# Designing a minibinder against the B5 domain of phenylalanine--tRNA ligase

The target is the B5 domain of the phenylalanine--tRNA ligase beta subunit from Pongo abelii.

Target sequence: LAYRKEMVRADLINKKVGIRETPENLAKLLTRMYLKSEVIGDGNQIEIEIPPTRADIIHACDIVEDAAIAYGYSNIQM

Starting binder: SAIERDFEELVQLMYELRRLGRAAESTGDYKKYREDYLNRLDRFAAVIERAERDGMQSFLLGLFRSVLAKAEATAIEIINN

Modelled complex:
């Protein structure tokens, strides 16, 4: 089993979730979901390293869902 | 906290539902995965209700309810195949 790499635009995540987070914060949120993520290129793309234990991640919508959940979790304790 | 435990259980169940549904589809052996899928689906719904009683914020409840609806659609496919 091998790690996979995927690329998702930060503006796509923000648009789909309905939030306005920096690409850096989106990468941090995804990393909290065990999806090691880094901002690359022109600063609007996020490279995501998907471990073999996350076979549930197949499509970009799975990544968007995880980002939305991490965003909501960060706001649980005020 | 109770909300943190609810969240962790919901995320774990969500990942298990994704995995089981995709295993059923990829292998074609829907009967093999049916009981495990439906048990986890029932638990997922119950934990969402518990999270609401524990005071989980509406943004998260809405997200998990959306996941539940998709998982219920998948359950229909698992039952019918």
């Amino acid at each position: 089993l091998a790690y996979r790499k995927e690329m998702v635009r930060a503006d796509l995540i923000n648009k789909k979730v309905g939030i306005r987070e920096t690409p850096e914060n989106l990468a941090k949120l995804l990393t909290r979901m065990y999806l090691k993520s880094e901002v690359i290129g022109d600063g609007n793309q996020i490279e995501i390293e998907i471990p073999p234990t996350r076979a549930d991640i197949i499509h970009a919508c799975d990544i968007v869902e995880d980002a939305a959940i991490a965003y909501g979790y960060s706001n649980i304790q005020m | 906290s109770a909300i943190e435990r609810d969240f962790e259980e919901l995320v774990q169940l969500m990942y298990e539902l994704r995995r089981l549904g995709r295993a059923a589809e990829s292998t074609g052996d829907y009967k093999k995965y049916r009981e495990d899928y439906l048990n986890r689906l029932d638990r997922f719904a119950a934990v969402i209700e518990r999270a609401e009683r524990d005071g989980m914020q509406s943004f998260l409840l809405g997200l998990f309810r959306s996941v539940l609806a998709k998982a219920e659609a998948t359950a229909i496919e698992i039952i019918n195949n």

Every structure and outcome here is computed, and none comes from a measurement.

## Around the target's acidic patch

What does R18N+F59V+L63V do to the starting binder? The modelled interaction gets weaker. Originally, binder R18 forms salt bridges with target D56, E65 and D66, while binder F59 and L63 cover target A68, I69, Y71 and G72. The mutant cannot be placed reliably, so lost charge and reduced packing are both possible causes.

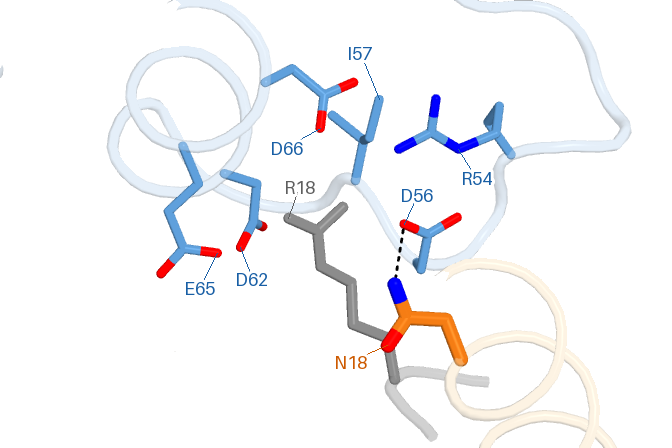
R18N near target R54, D56, D62, E65 and D66, with the old side chain gray, the new one orange and target residues blue. Dashes in these pictures mark polar contacts in a single prediction; the text counts only contacts that most of the models share.

How does Y15R+R40H fare? The predicted interaction is essentially unchanged, so the start remains the working design. Binder R15 lies against target R54 and D56 as the tyrosine did, though it brings like charges together. Binder position 40 makes no lasting contact with either side chain.

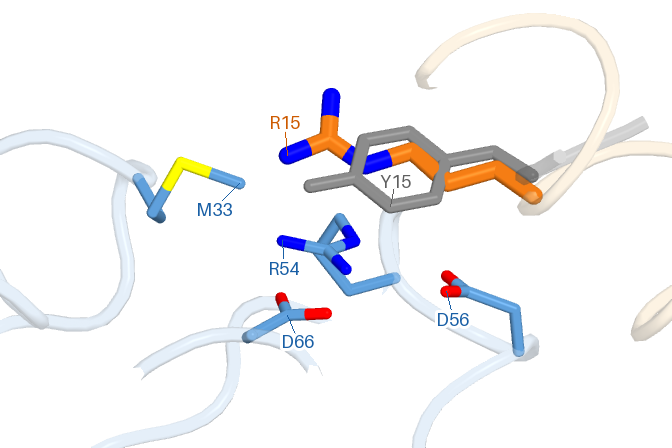
Y15R beside target M33, R54, D56 and D66.

What about R22M+F59N? This pair is expected to hurt. Binder R22 pairs with target D62 and hydrogen-bonds to the backbone of target D56, which methionine cannot do. Asparagine also lacks the ring that rested on target Y71 and G72. No dependable binding mode emerges.

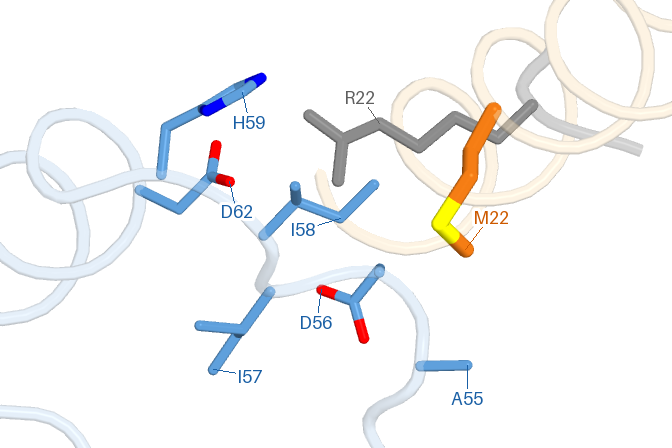
R22M near target D56, I58, H59 and D62.

Does R18E+K70N suit this surface? It is computed to be unfavorable, and the binder's placement becomes uncertain. Binder K70 had a salt bridge to target E65. Removing that charge while reversing the one at binder position 18 probably makes a poor match for the clustered carboxylates.

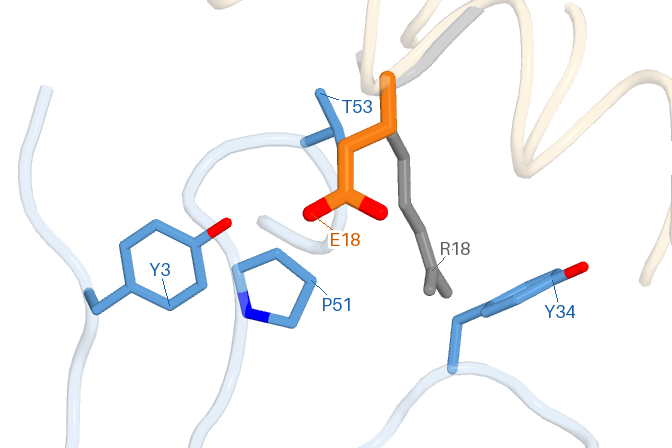
R18E, with the old binder overlaid on the new pose, near target Y3, Y34, P51 and T53.

## Along helix 1 and across to helix 3

What happens with F7Y+R22Y? The modelled interaction gets much stronger, and this becomes the working design. Binder Y7 keeps the packing on target I69 and Y73, reaches I76, and adds a hydrogen bond to the I69 backbone. Binder Y22 replaces the salt bridge to target D62 with a hydrogen bond and lies against target I58 and H59. Both tyrosines combine packing with a polar bond, and either could drive the gain.

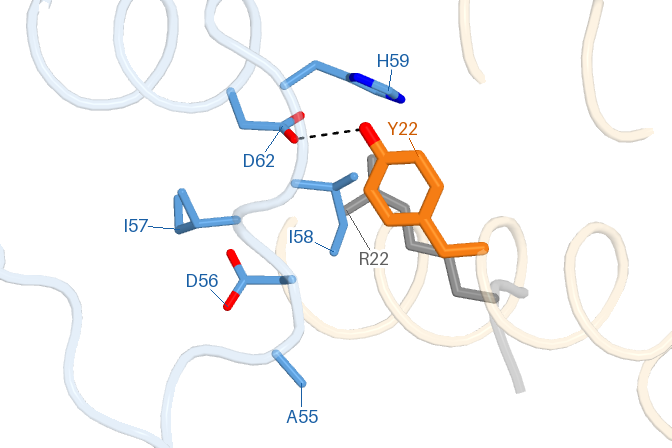
R22Y among target D56, I58, H59 and D62.

How does this design take R18N+K70H? The changes are expected to hurt badly, leaving no trustworthy pose. Binder R18 had been bridging target D56, D62, E65 and D66, with binder K70 also on E65. Asparagine and a mostly neutral histidine are unlikely to replace those charges.

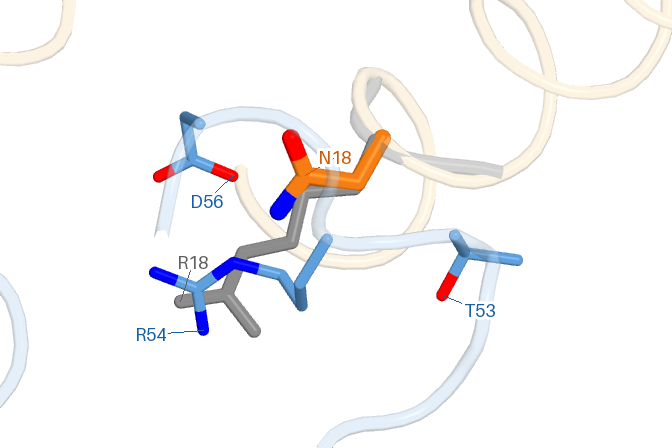
R18N, with the old binder overlaid on the new pose, near target T53, R54 and D56.

And Y15A+K70R+T74K? This mutant is computed to be slightly favorable and is carried forward. Binder A15 gives up hydrogen bonds to target R54 and D66 but still touches D56. Binder R70 keeps the bridge to target E65, and binder K74 has no stable partner. New contacts, including binder V11 with target M33 and binder Q57 with target I76, may offset the losses.

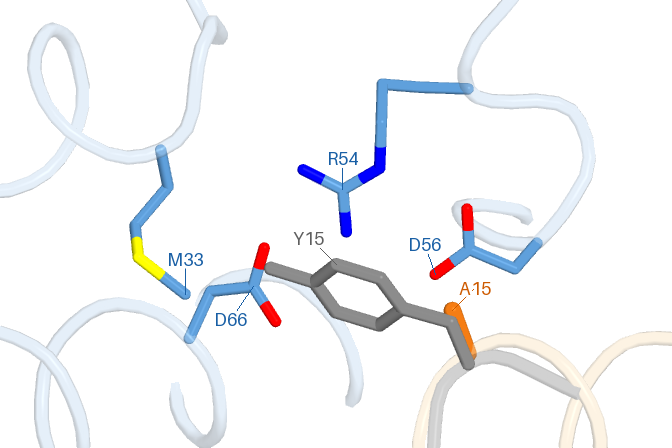
Y15A beside target M33, R54, D56 and D66.

## The middle of helix 1 and the region before helix 3

What comes of V11M+R18K+Q57F? The modelled interaction gets far weaker, with no clear docking position. Lysine keeps the charge of binder R18, but probably cannot engage several carboxylates as arginine's broad guanidinium group does. The other changes disturb residues touching target M33 and I76, so they may share the blame.

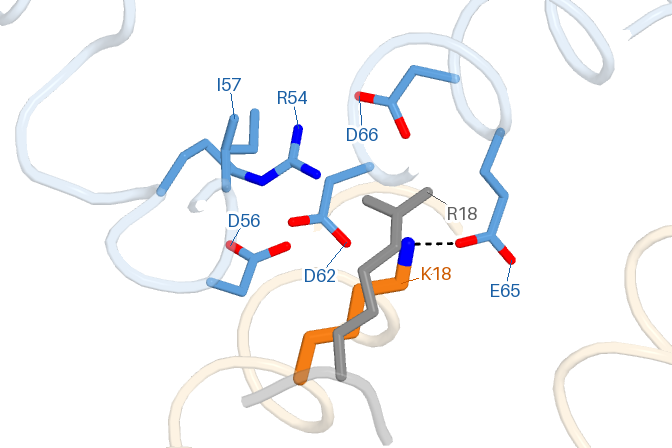
R18K among target R54, D56, D62, E65 and D66.

Where does A15Y+D54N+K74T lead? It is computed to be unfavorable. Binder Y15 regains its hydrogen bonds to target R54 and D66, while binder positions 54 and 74 still lack steady partners. Elsewhere, some contacts form and others vanish, and they do not clearly explain the result.

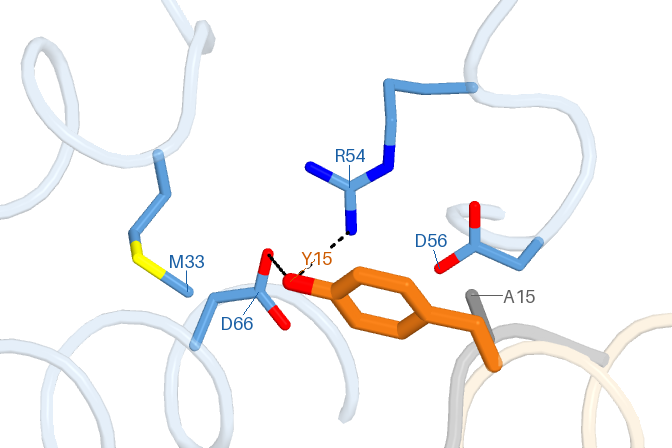
A15Y beside target M33, R54, D56 and D66.

What is the effect of Y7M+R18V+Q57N? It is expected to hurt severely, and the complex has no convincing arrangement. Valine cannot form the salt bridges of binder R18. The mutant also removes the ring that binder Y7 set against target I69 and Y73, and shortens the loop side chain touching target I76.

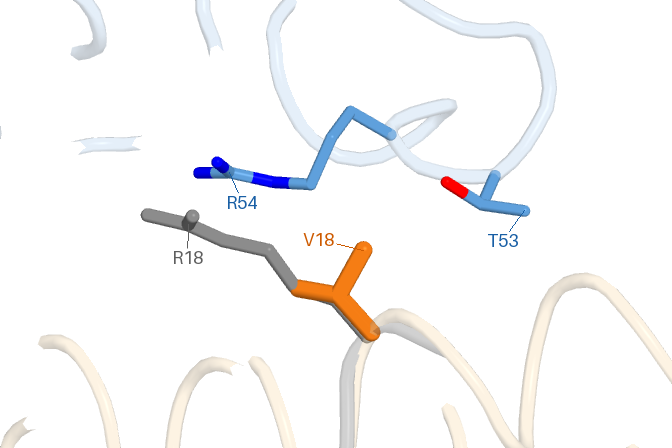
R18V, with the old binder overlaid on the new pose, near target T53 and R54.

## The aromatic positions of helix 1

How about Y7V+Y22F+Q57I? The modelled interaction weakens. Binder V7 reaches target Y73 but no longer I69. Without a hydroxyl, binder F22 loses the hydrogen bond to target D62 and touches only I58. Binder position 57 shifts from target I76 to N75. Thinner contact at both former tyrosines is a plausible cause.

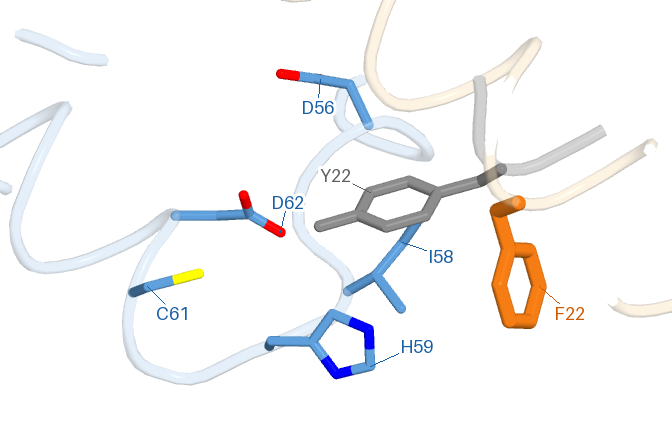
Y22F near target D56, I58, H59 and D62.

What does Y7F+M14L+A15F bring? The prediction stays about level, and the working design is kept. Binder F7 still rests on target I69 and Y73, suggesting that the ring does much of the work there. Binder L14 only grazes target E65 and I69, while binder F15 adds packing on target R54.

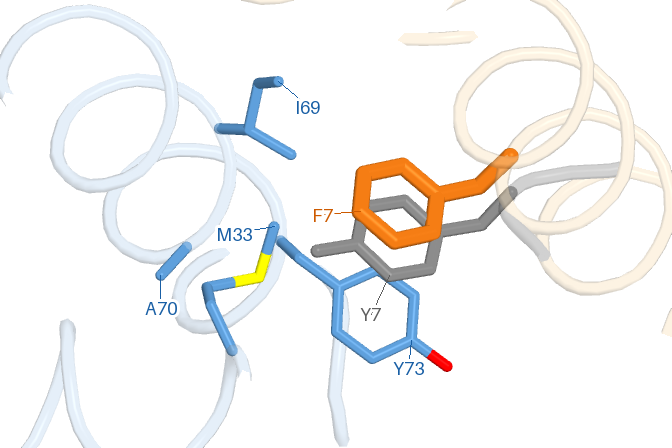
Y7F beside target M33, I69, A70 and Y73.

What if Y7F+Y22R restores two starting residues? This is computed to be strongly unfavorable, with no reliable placement. Since Y7F was tolerated in the previous mutant, suspicion falls on losing binder Y22 and its fit against target I58, H59 and D62, although neither change is tested alone.

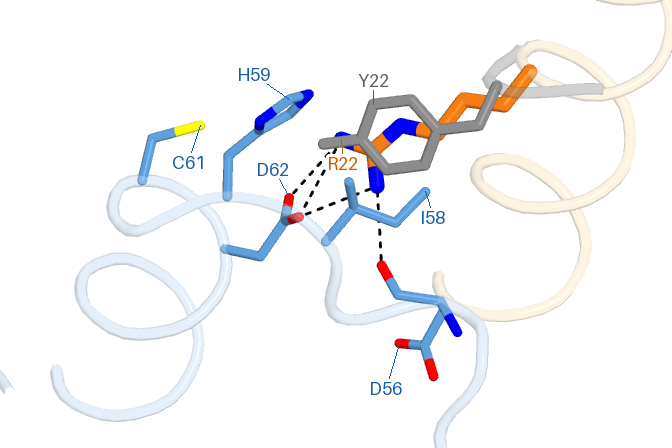
Y22R near target D56, I58, H59 and D62.

## Binder position 15, its neighbors and the loop

How does Y7Q+A15Y+R18K turn out? The modelled interaction becomes much weaker, and its geometry is unresolved. Glutamine removes the ring facing target I69 and Y73, and lysine again replaces the arginine at the acidic patch. Whatever binder Y15 offers evidently does not compensate.

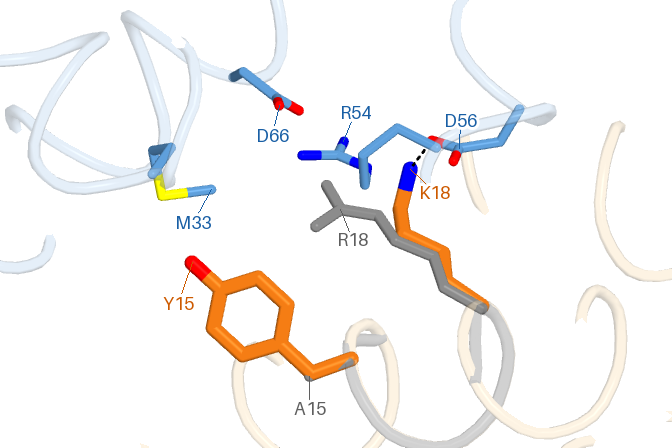
R18K and A15Y, with the old binder overlaid on the new pose, near target M33, R54, D56 and D66.

And what of M14L+A15Y+Q57S? It is expected to help greatly and becomes the working design. Binder L14 sits on target I69, and binder Y15 hydrogen-bonds to target R54 and D66. Binder S57 trades packing on target I76 for a backbone-to-backbone hydrogen bond with it, plus a bond to the backbone of target N75. M14L and A15Y each appeared earlier in mutants that brought no gain, so the loop bonds or the combination may be responsible.

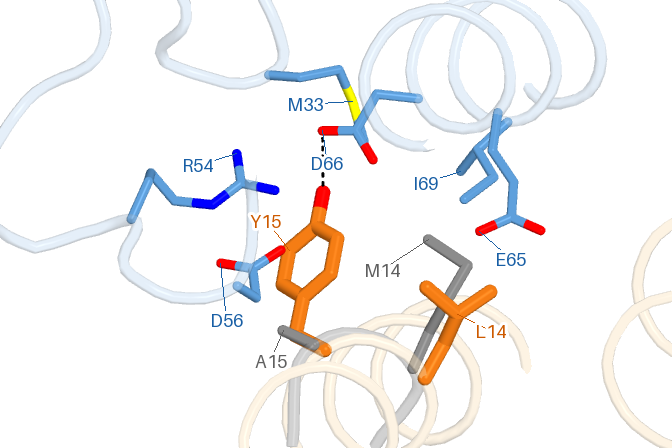
A15Y and M14L near target M33, R54, D56, E65, D66 and I69.

## The whole interface

The best design carries F7Y+M14L+R22Y+Q57S+K70R+T74K, and its predicted interaction is far stronger than that of the start, with a confidently modelled interface.

Final binder: SAIERDYEELVQLLYELRRLGYAAESTGDYKKYREDYLNRLDRFAAVIERAERDGMSSFLLGLFRSVLARAEAKAIEIINN

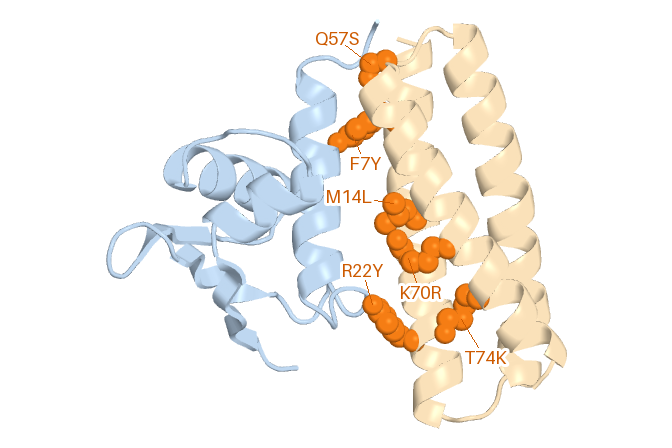
The final complex, with the target pale blue, the binder pale orange and side chains that differ from the start as orange spheres.

The predictions favor arginine at binder position 18, facing target D56, D62, E65 and D66. Every mutant replacing it fares worse, even with lysine, though always alongside other changes. They also favor tyrosine at binder position 22 against target I58, H59 and D62, an aromatic ring at binder position 7 against target I69 and Y73, and a positive charge at binder position 70 near target E65.

Around that core, the favored binder covers the target's A68 to G72 stretch with nonpolar L14, F59, L60 and L63. Its Y15 bonds to target R54 and D66, though that position tolerates other side chains, and its S57 bonds to the target backbone. The combinations to avoid are those that remove the charge at binder position 18, replace binder Y22, or shrink the rings at binder positions 7 and 59.